User: One isoleucine stands out on this phosphoesterase from Acholeplasmataceae, because both a strand and a helix of my minibinder meet it. How do substitutions around that site fare?

Target: MKILITGDIHGKLDLLEQVIEKHPDIDYHLNTGDLSISIKDISQNDIIAVKGNADIYVTLPESRILNIDNEVIYLTHGHIENVKYGLNKLREKAKLQKATICIFGHTHKPLIELYDDILYLNPGSLKEAQHLIHIL

Starting binder: MSRRRRRRRRERVEGLSRQFVNLLLLLLASDEDEAEYEEEYEDEDGRRVILRASRRRSGGRTRIRAEFESDGDIFTTILDLLRRFRRRRRQ

The predicted pose of the binder on its target:
């Protein structure tokens, strides 16, 4: 099982497509929002996304609960949880959803944190670096 | 027992991932209530790469956090290590 995680694309569709092409064997592509690309491009690339604060003109959910393998994934952008000021609200929501993994963005800073048996993941913004996460 | 960051010499690409994993393994094996490491590397393009890893134990809760600015596939390696660590604690 291979999951590609991206976030905070901010309209860099060409770079996103290059990243996707490098990983033709992924089972899922999860995105934390702030894509600033068309809903057509999101659909054509099979991206499972949530709405960021910059995604004004697209219809996306604010959050998602995904059951993949033995993980319960809470996917959110993080602006609603005020993640730039700390992770307390995010952690409260992840516990309420009984998540085992929480994926968020907004800060543009890559982060992996294990806290109280829940993994919190931030892929950072899509720049030169690519974030590929294997969930087995 | 506090520690401060160290500046490191340039490392080869393969060795960089191994160094990060070794640092995290040392952090996971620590019995200290608080530990913090910061490593600085220069990549093959001359850019500065920083890894910050910390462990804090307070009120019966343990937090293990890794923050990094890197072009490598270090994210996947760290995630896999922490998932395995979590799995062992739940068995």
């Amino acid at each position: 099982m291979k999951i590609l995680i991206t976030g905070d694309i901010h309209g860099k569709l060409d770079l996103l497509e290059q990243v996707i092409e490098k990983h033709p064997d992924i089972d899922y592509h999860l995105n934390t929002g702030d894509l600033s690309i068309s809903i057509k491009d999101i659909s054509q690339n099979d991206i499972i996304a949530v709405k960021g604060n910059a995604d004004i003109y697209v219809t996306l959910p604010e959050s998602r609960i995904l059951n993949i393998d033995n993980e319960v994934i809470y996917l959110t952008h993080g602006h609603i949880e005020n993640v730039k000021y700390g992770l307390n609200k995010l952690r409260e929501k992840a516990k309420l959803q009984k998540a085992t993994i929480c994926i968020f963005g907004h800060t543009h800073k890559p982060l992996i944190e294990l806290y109280d048996d829940i993994l919190y993941l931030n892929p950072g913004s899509l720049k030169e670096a690519q974030h590929l996460i294997h969930i087995l | 027992m506090s520690r401060r960051r160290r500046r490191r010499r340039r490392e080869r690409v393969e060795g960089l991932s191994r160094q990060f994993v070794n640092l995290l393994l040392l952090l996971l094996a620590s019995d200290e209530d608080e530990a913090e490491y910061e490593e600085e590397y220069e990549d093959e393009d001359g850019r500065r790469v920083i890894l910050r890893a910390s462990r804090r134990r307070s009120g019966g809760r343990t937090r293990i956090r890794a923050e990094f600015e890197s072009d490598g596939d270090i994210f996947t390696t760290i995630l896999d290590l922490l998932r395995r660590f979590r799995r062992r604690r739940r068995q």

Expert: Every structure and outcome here is computed, and none is measured. That isoleucine is the target's Ile112. The binder's third strand pairs with its backbone, while the second helix covers its side chain and nearby hydrophobic residues. Each step is compared with the parent sequence, the best design so far.

User: Is E67L+F68W harmful or helpful?

Expert: Harmful, the prediction suggests. On the binder's third strand, Leu67 packs against the target's Leu111, which Glu67 only grazes. Trp68 keeps the contacts of Phe68 with the target's Pro110 and Ile112 and adds Leu111. The extra packing doesn't explain the loss, and neither substitution can be singled out.

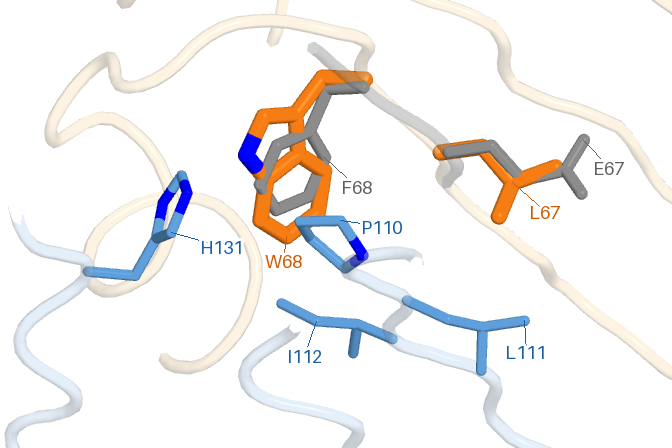
E67L+F68W near the target's Pro110, Leu111 and Ile112, with old side chains gray, new ones orange and target residues blue. Here and below, any dashes link polar atoms that lie close in one sampled model; some don't hold up in repeat predictions, and the text doesn't count them.

User: Does the F75Y variant bind less well than the parent sequence?

Expert: No, just as well in the model. Phe75, on the second helix, lies against the target's Ile112, Asn122, His131 and Ile133. Tyrosine hydrogen-bonds to the backbone of Leu111 and Asn122 but leaves His131 and Ile133, perhaps an even trade.

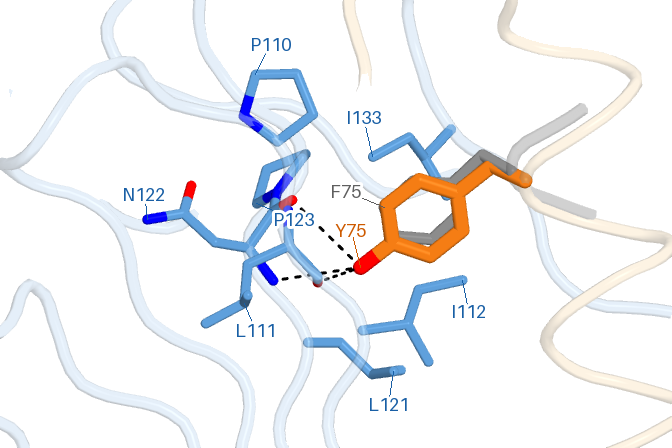
F75Y with the target's Leu111, Ile112, Asn122 and Ile133.

User: Does L82S reduce binding?

Expert: Yes, predicted binding falls sharply. Leu82, further along that helix, rests on the target's Leu119. The variant has no reliable placement, so its contacts are unknown, but small, polar serine probably leaves a hydrophobic patch uncovered.

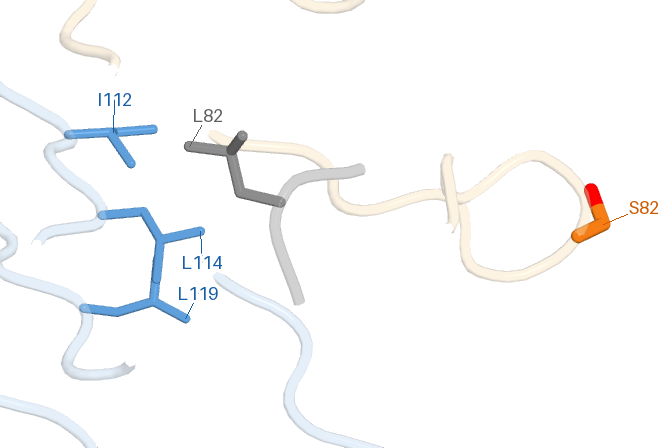
L82S, laid onto the parent's pose, with the target's Ile112, Leu114 and Leu119.

User: Tell me whether D71E affects binding.

Expert: It doesn't appear to in the model. The binder's loop residue Asp71 sits near the target's like-charged Glu128, whereas the longer glutamate merely brushes Ala129. Any repulsion relieved seems unimportant.

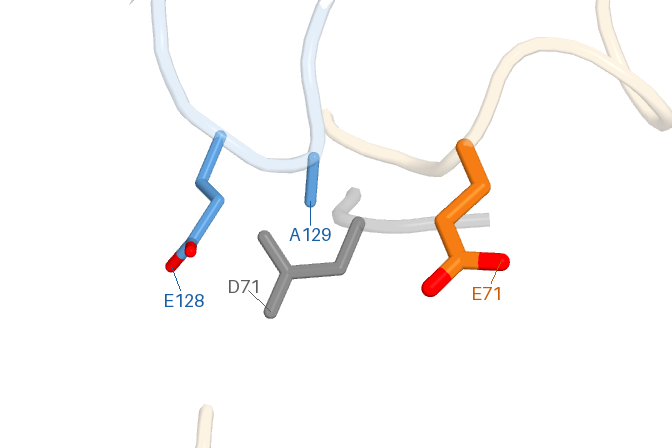
D71E with the target's Glu128 and Ala129.

User: True or false: A66V strengthens binding.

Expert: True, predicted binding improves, and Val66 joins the parent sequence. Alanine and valine make the same backbone hydrogen bond with the target's Ile112, so contacts don't explain the gain. Branched valine favors strands and may steady the pairing.

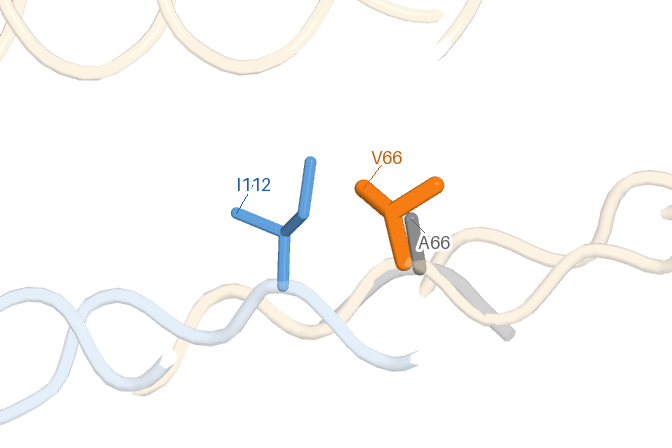
A66V beside the target's Ile112.

User: Is R86I harmful or helpful?

Expert: Neither, by prediction. The helix's Arg86 forms a salt bridge with the target's Glu71, hydrogen-bonds to the Thr100 backbone and touches Leu114 and Asp117. Isoleucine packs only on Leu114 and Leu119, which may offset the lost polar bonds.

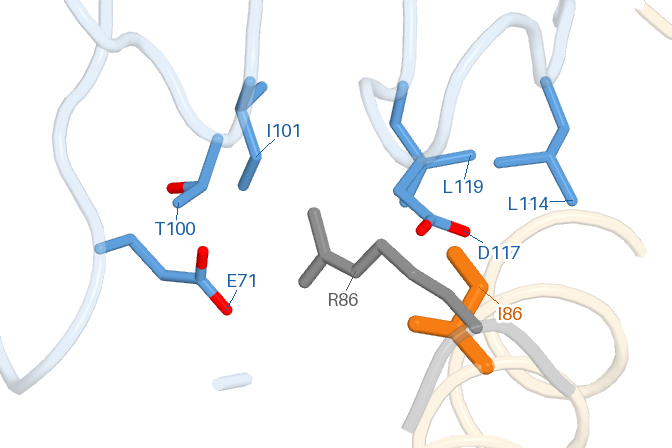
R86I with the target's Glu71, Thr100, Leu114, Asp117 and Leu119.

User: Does the F75L variant bind less well than the parent sequence?

Expert: No, it is expected to bind about equally. Here Phe75 contacts the target's Ile112, Leu121 and Ile133, while leucine shifts to Leu132. An aromatic ring seems dispensable.

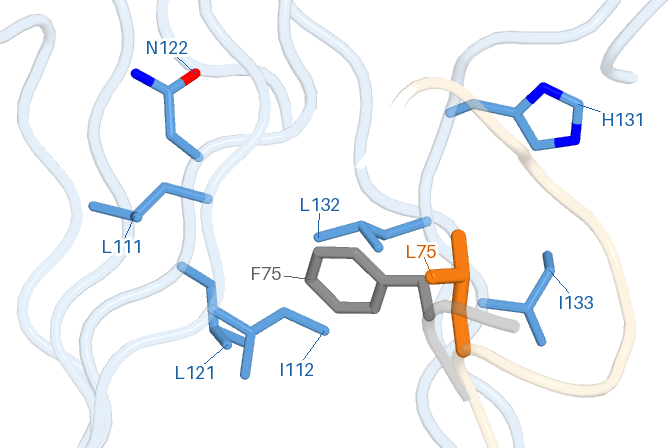
F75L with the target's Ile112, Leu121, Leu132 and Ile133.

User: Does S70D reduce binding?

Expert: No, modelled binding holds. Ser70, on the third strand, only skims the target's Ala129 and Gln130. Aspartate finds no lasting partner, so its charge probably matters little.

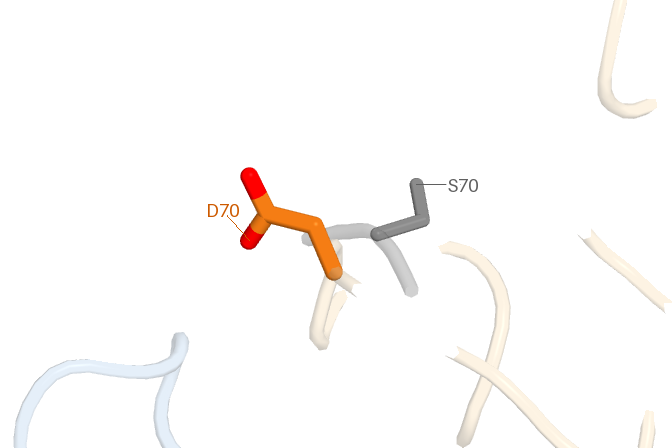
S70D, with no target residue close enough to draw.

User: Tell me whether R89Y affects binding.

Expert: The prediction shows no real effect. Arg89, late in the helix, hardly reaches the target's Asp117 in this parent, and tyrosine makes no consistent contact. There seems little to lose.

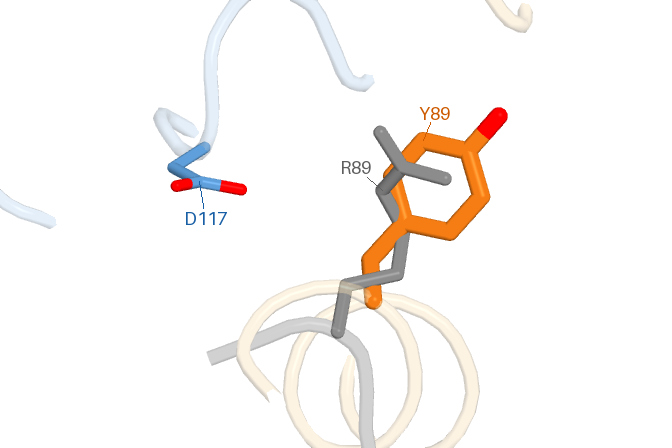
R89Y near the target's Asp117.

User: True or false: R65F+L82K strengthens binding.

Expert: False; predicted binding gets much weaker. The strand's Arg65 packs on the target's Leu111 and forms a salt bridge with Glu113, which phenylalanine cannot do. Lysine puts a charge where Leu82 meets the target's Leu119. No dependable pose emerges. The serine result makes position 82 a suspect, but either substitution could contribute.

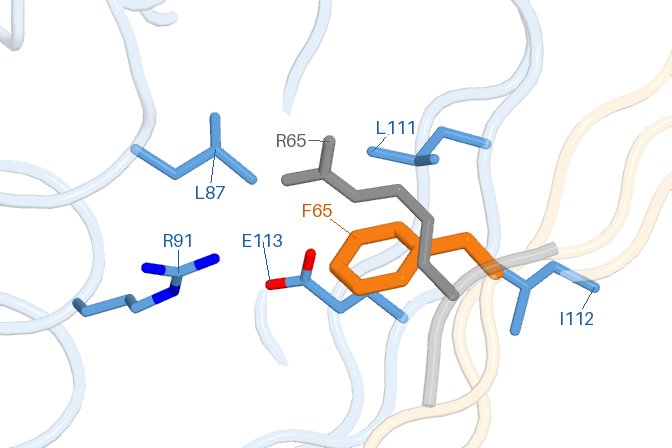
R65F, laid onto the parent's pose, with the target's Arg91, Leu111 and Glu113.

User: Is V66T+F75L harmful or helpful?

Expert: Harmful, as computed. Thr66 keeps the backbone pairing with the target's Ile112 and adds another hydrogen bond there. Leu75 retains Ile112 but lacks the phenylalanine's contacts with Leu121 and Ile133. Since F75L alone is neutral, I suspect the more polar threonine, or the combination.

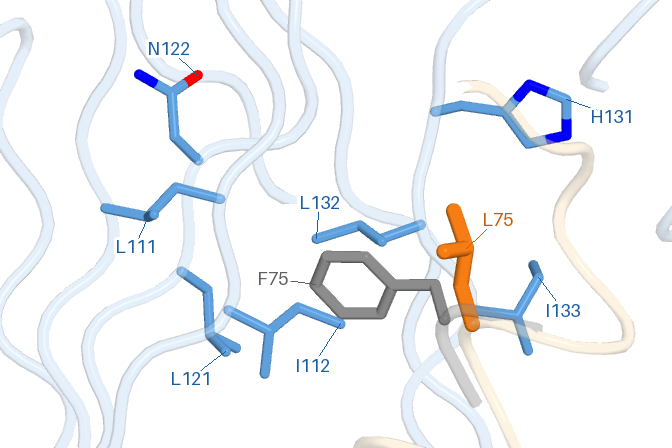
F75L with the target's Ile112, Leu121 and Ile133.

User: Does the I64V variant bind less well than the parent sequence?

Expert: No, about as well in the model. Shorter valine loses the packing of the strand's Ile64 against the target's Leu114 but keeps their backbone hydrogen bond, which may be what counts.

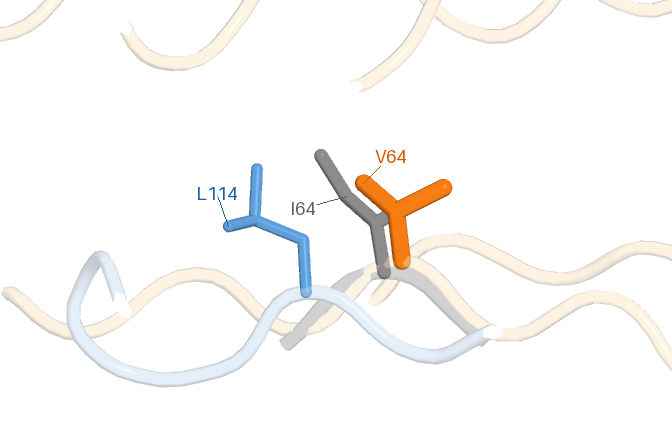
I64V beside the target's Leu114.

User: Does T76V reduce binding?

Expert: Yes, it is predicted to. The helix's Thr76 lightly touches the target's His134, and valine just grazes Ile133. The binder's Ile64 and Leu79 also lose packing on the target's Leu114 and Leu121, respectively. Position 76 may prefer a polar group.

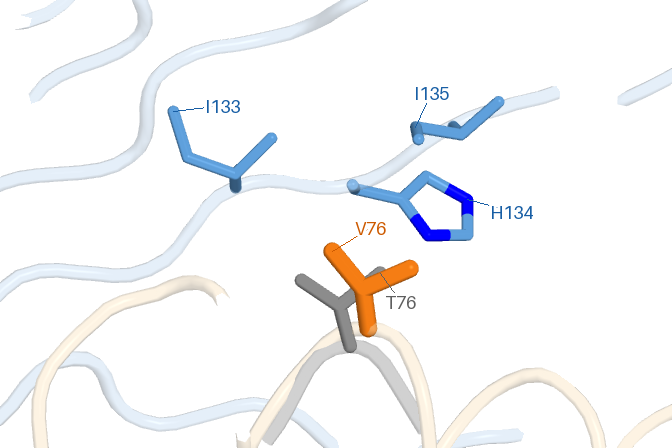
T76V with the target's Ile133, His134 and Ile135.

User: Tell me whether G72A affects binding.

Expert: It seems to: computed binding improves, and Ala72 enters the parent sequence. The loop's Gly72 makes a backbone hydrogen bond with the target's Ala129, whereas alanine packs on Leu132. The binder's Ser58 also gains a hydrogen bond to the target's Tyr115. The methyl group may help by packing or by stiffening the loop.

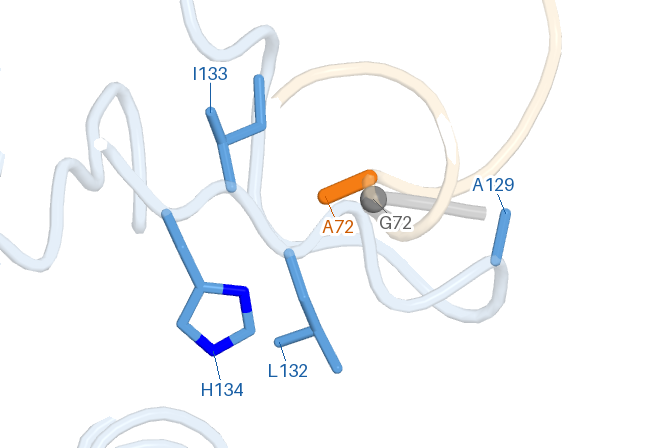
G72A with the target's Ala129 and Leu132.

User: True or false: F75Y+R90K strengthens binding.

Expert: False; modelled binding gets weaker. Tyr75 again bonds to the backbone of the target's Leu111 and Asn122, giving up Leu121 and Ile133. At the helix's end, Arg90 hydrogen-bonds to the backbone of the target's Asp117, while lysine only rests against that residue. The binder's Ser58 bond disappears too. F75Y is neutral in an earlier parent, which hints at Lys90 without isolating it.

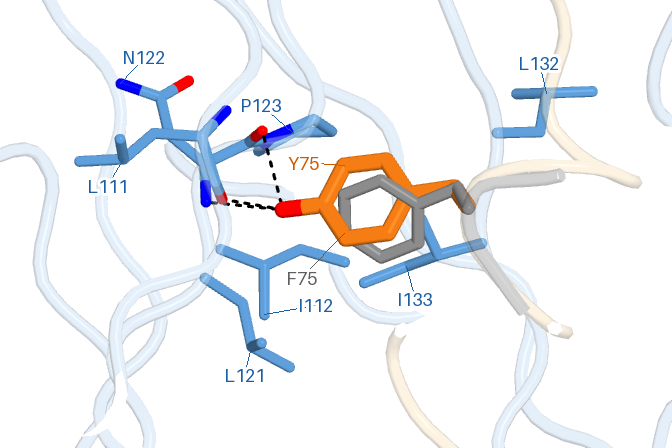
F75Y with the target's Leu111, Leu121, Asn122 and Ile133.

User: Is A72V+T76D harmful or helpful?

Expert: Helpful, the model indicates, and both pass into the parent sequence. Val72 trades alanine's packing on the target's Leu132 for a faint touch on Ala129. Asp76 hydrogen-bonds to both the backbone and side chain of the target's His134, which threonine only brushes. The binder's Glu67 also gains packing on the target's Leu111. Aspartate suits a histidine partner, but the credit can't be divided.

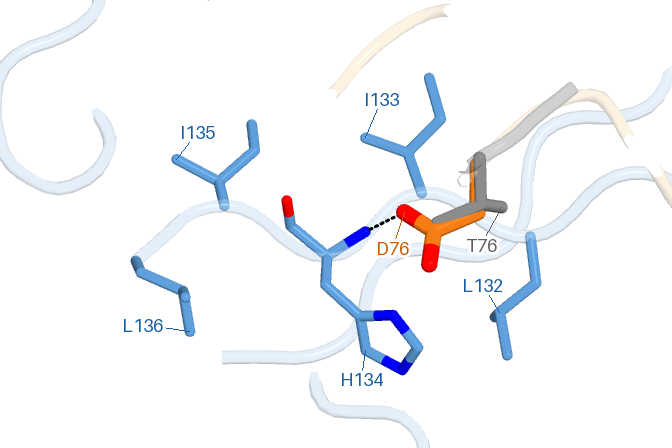
T76D with the target's Ile133, His134 and Ile135.

User: Does the A53V+V72A variant bind less well than the parent sequence?

Expert: Yes, less well by prediction. Position 53, on the second strand, has no lasting target contact either way, and Ala72 loses valine's slight touch on the target's Ala129. The binder's Glu67 and Phe68 lose their packing on the target's Leu111 and backbone bond to Pro110, respectively. The effect may be indirect and could come from either substitution.

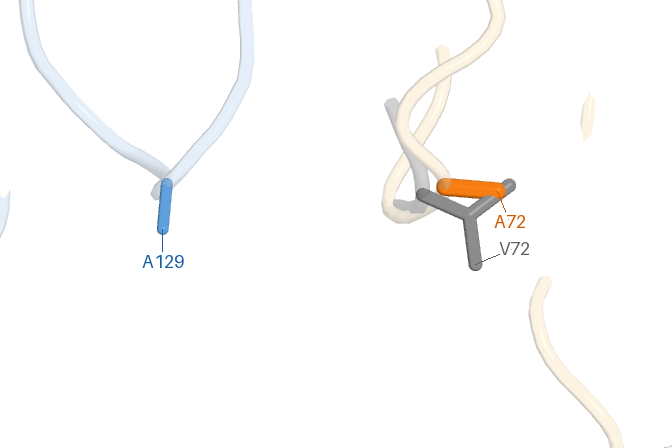
V72A near the target's Ala129.

User: Which design comes out best, and what does this target want?

Expert: The best carries A66V+G72V+T76D and is predicted to bind far better than the start, with a confidently modelled interface.

Final binder: MSRRRRRRRRERVEGLSRQFVNLLLLLLASDEDEAEYEEEYEDEDGRRVILRASRRRSGGRTRIRVEFESDVDIFDTILDLLRRFRRRRRQ

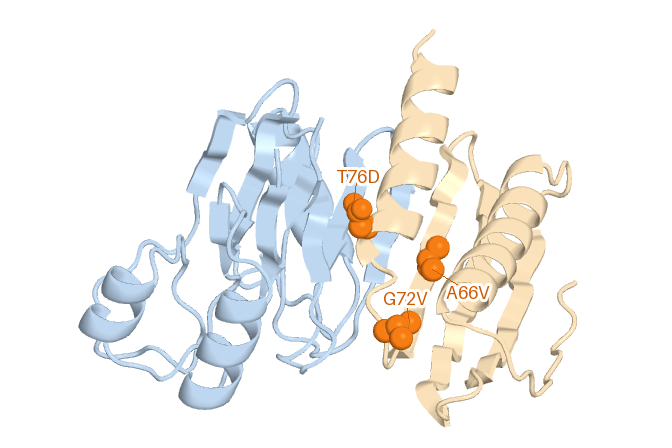
The final complex, with the target pale blue, the binder pale orange and side chains that differ from the start as orange spheres.

The predictions favor a binder strand paired through positions 64, 66 and 68 with the target's Leu114, Ile112 and Pro110. Valine is preferred at 66, and Arg65 offers a charge to the target's Glu113.

They also favor a hydrophobic helix face, with the binder's Phe75, Ile78, Leu79 and Leu82 covering the target's Ile112, Leu119, Leu121 and Ile133. Position 82 appears to need a sizeable nonpolar side chain, while 75 accepts tyrosine or leucine as single substitutions. At the rim, alanine beats glycine at 72, and valine there does better still when paired with Asp76 facing the target's His134. Binder positions 64, 70, 71, 86 and 89 tolerate the substitutions tried.

The models argue against a small polar or charged residue at 82, valine at 76, and assuming that extra contacts alone improve a design.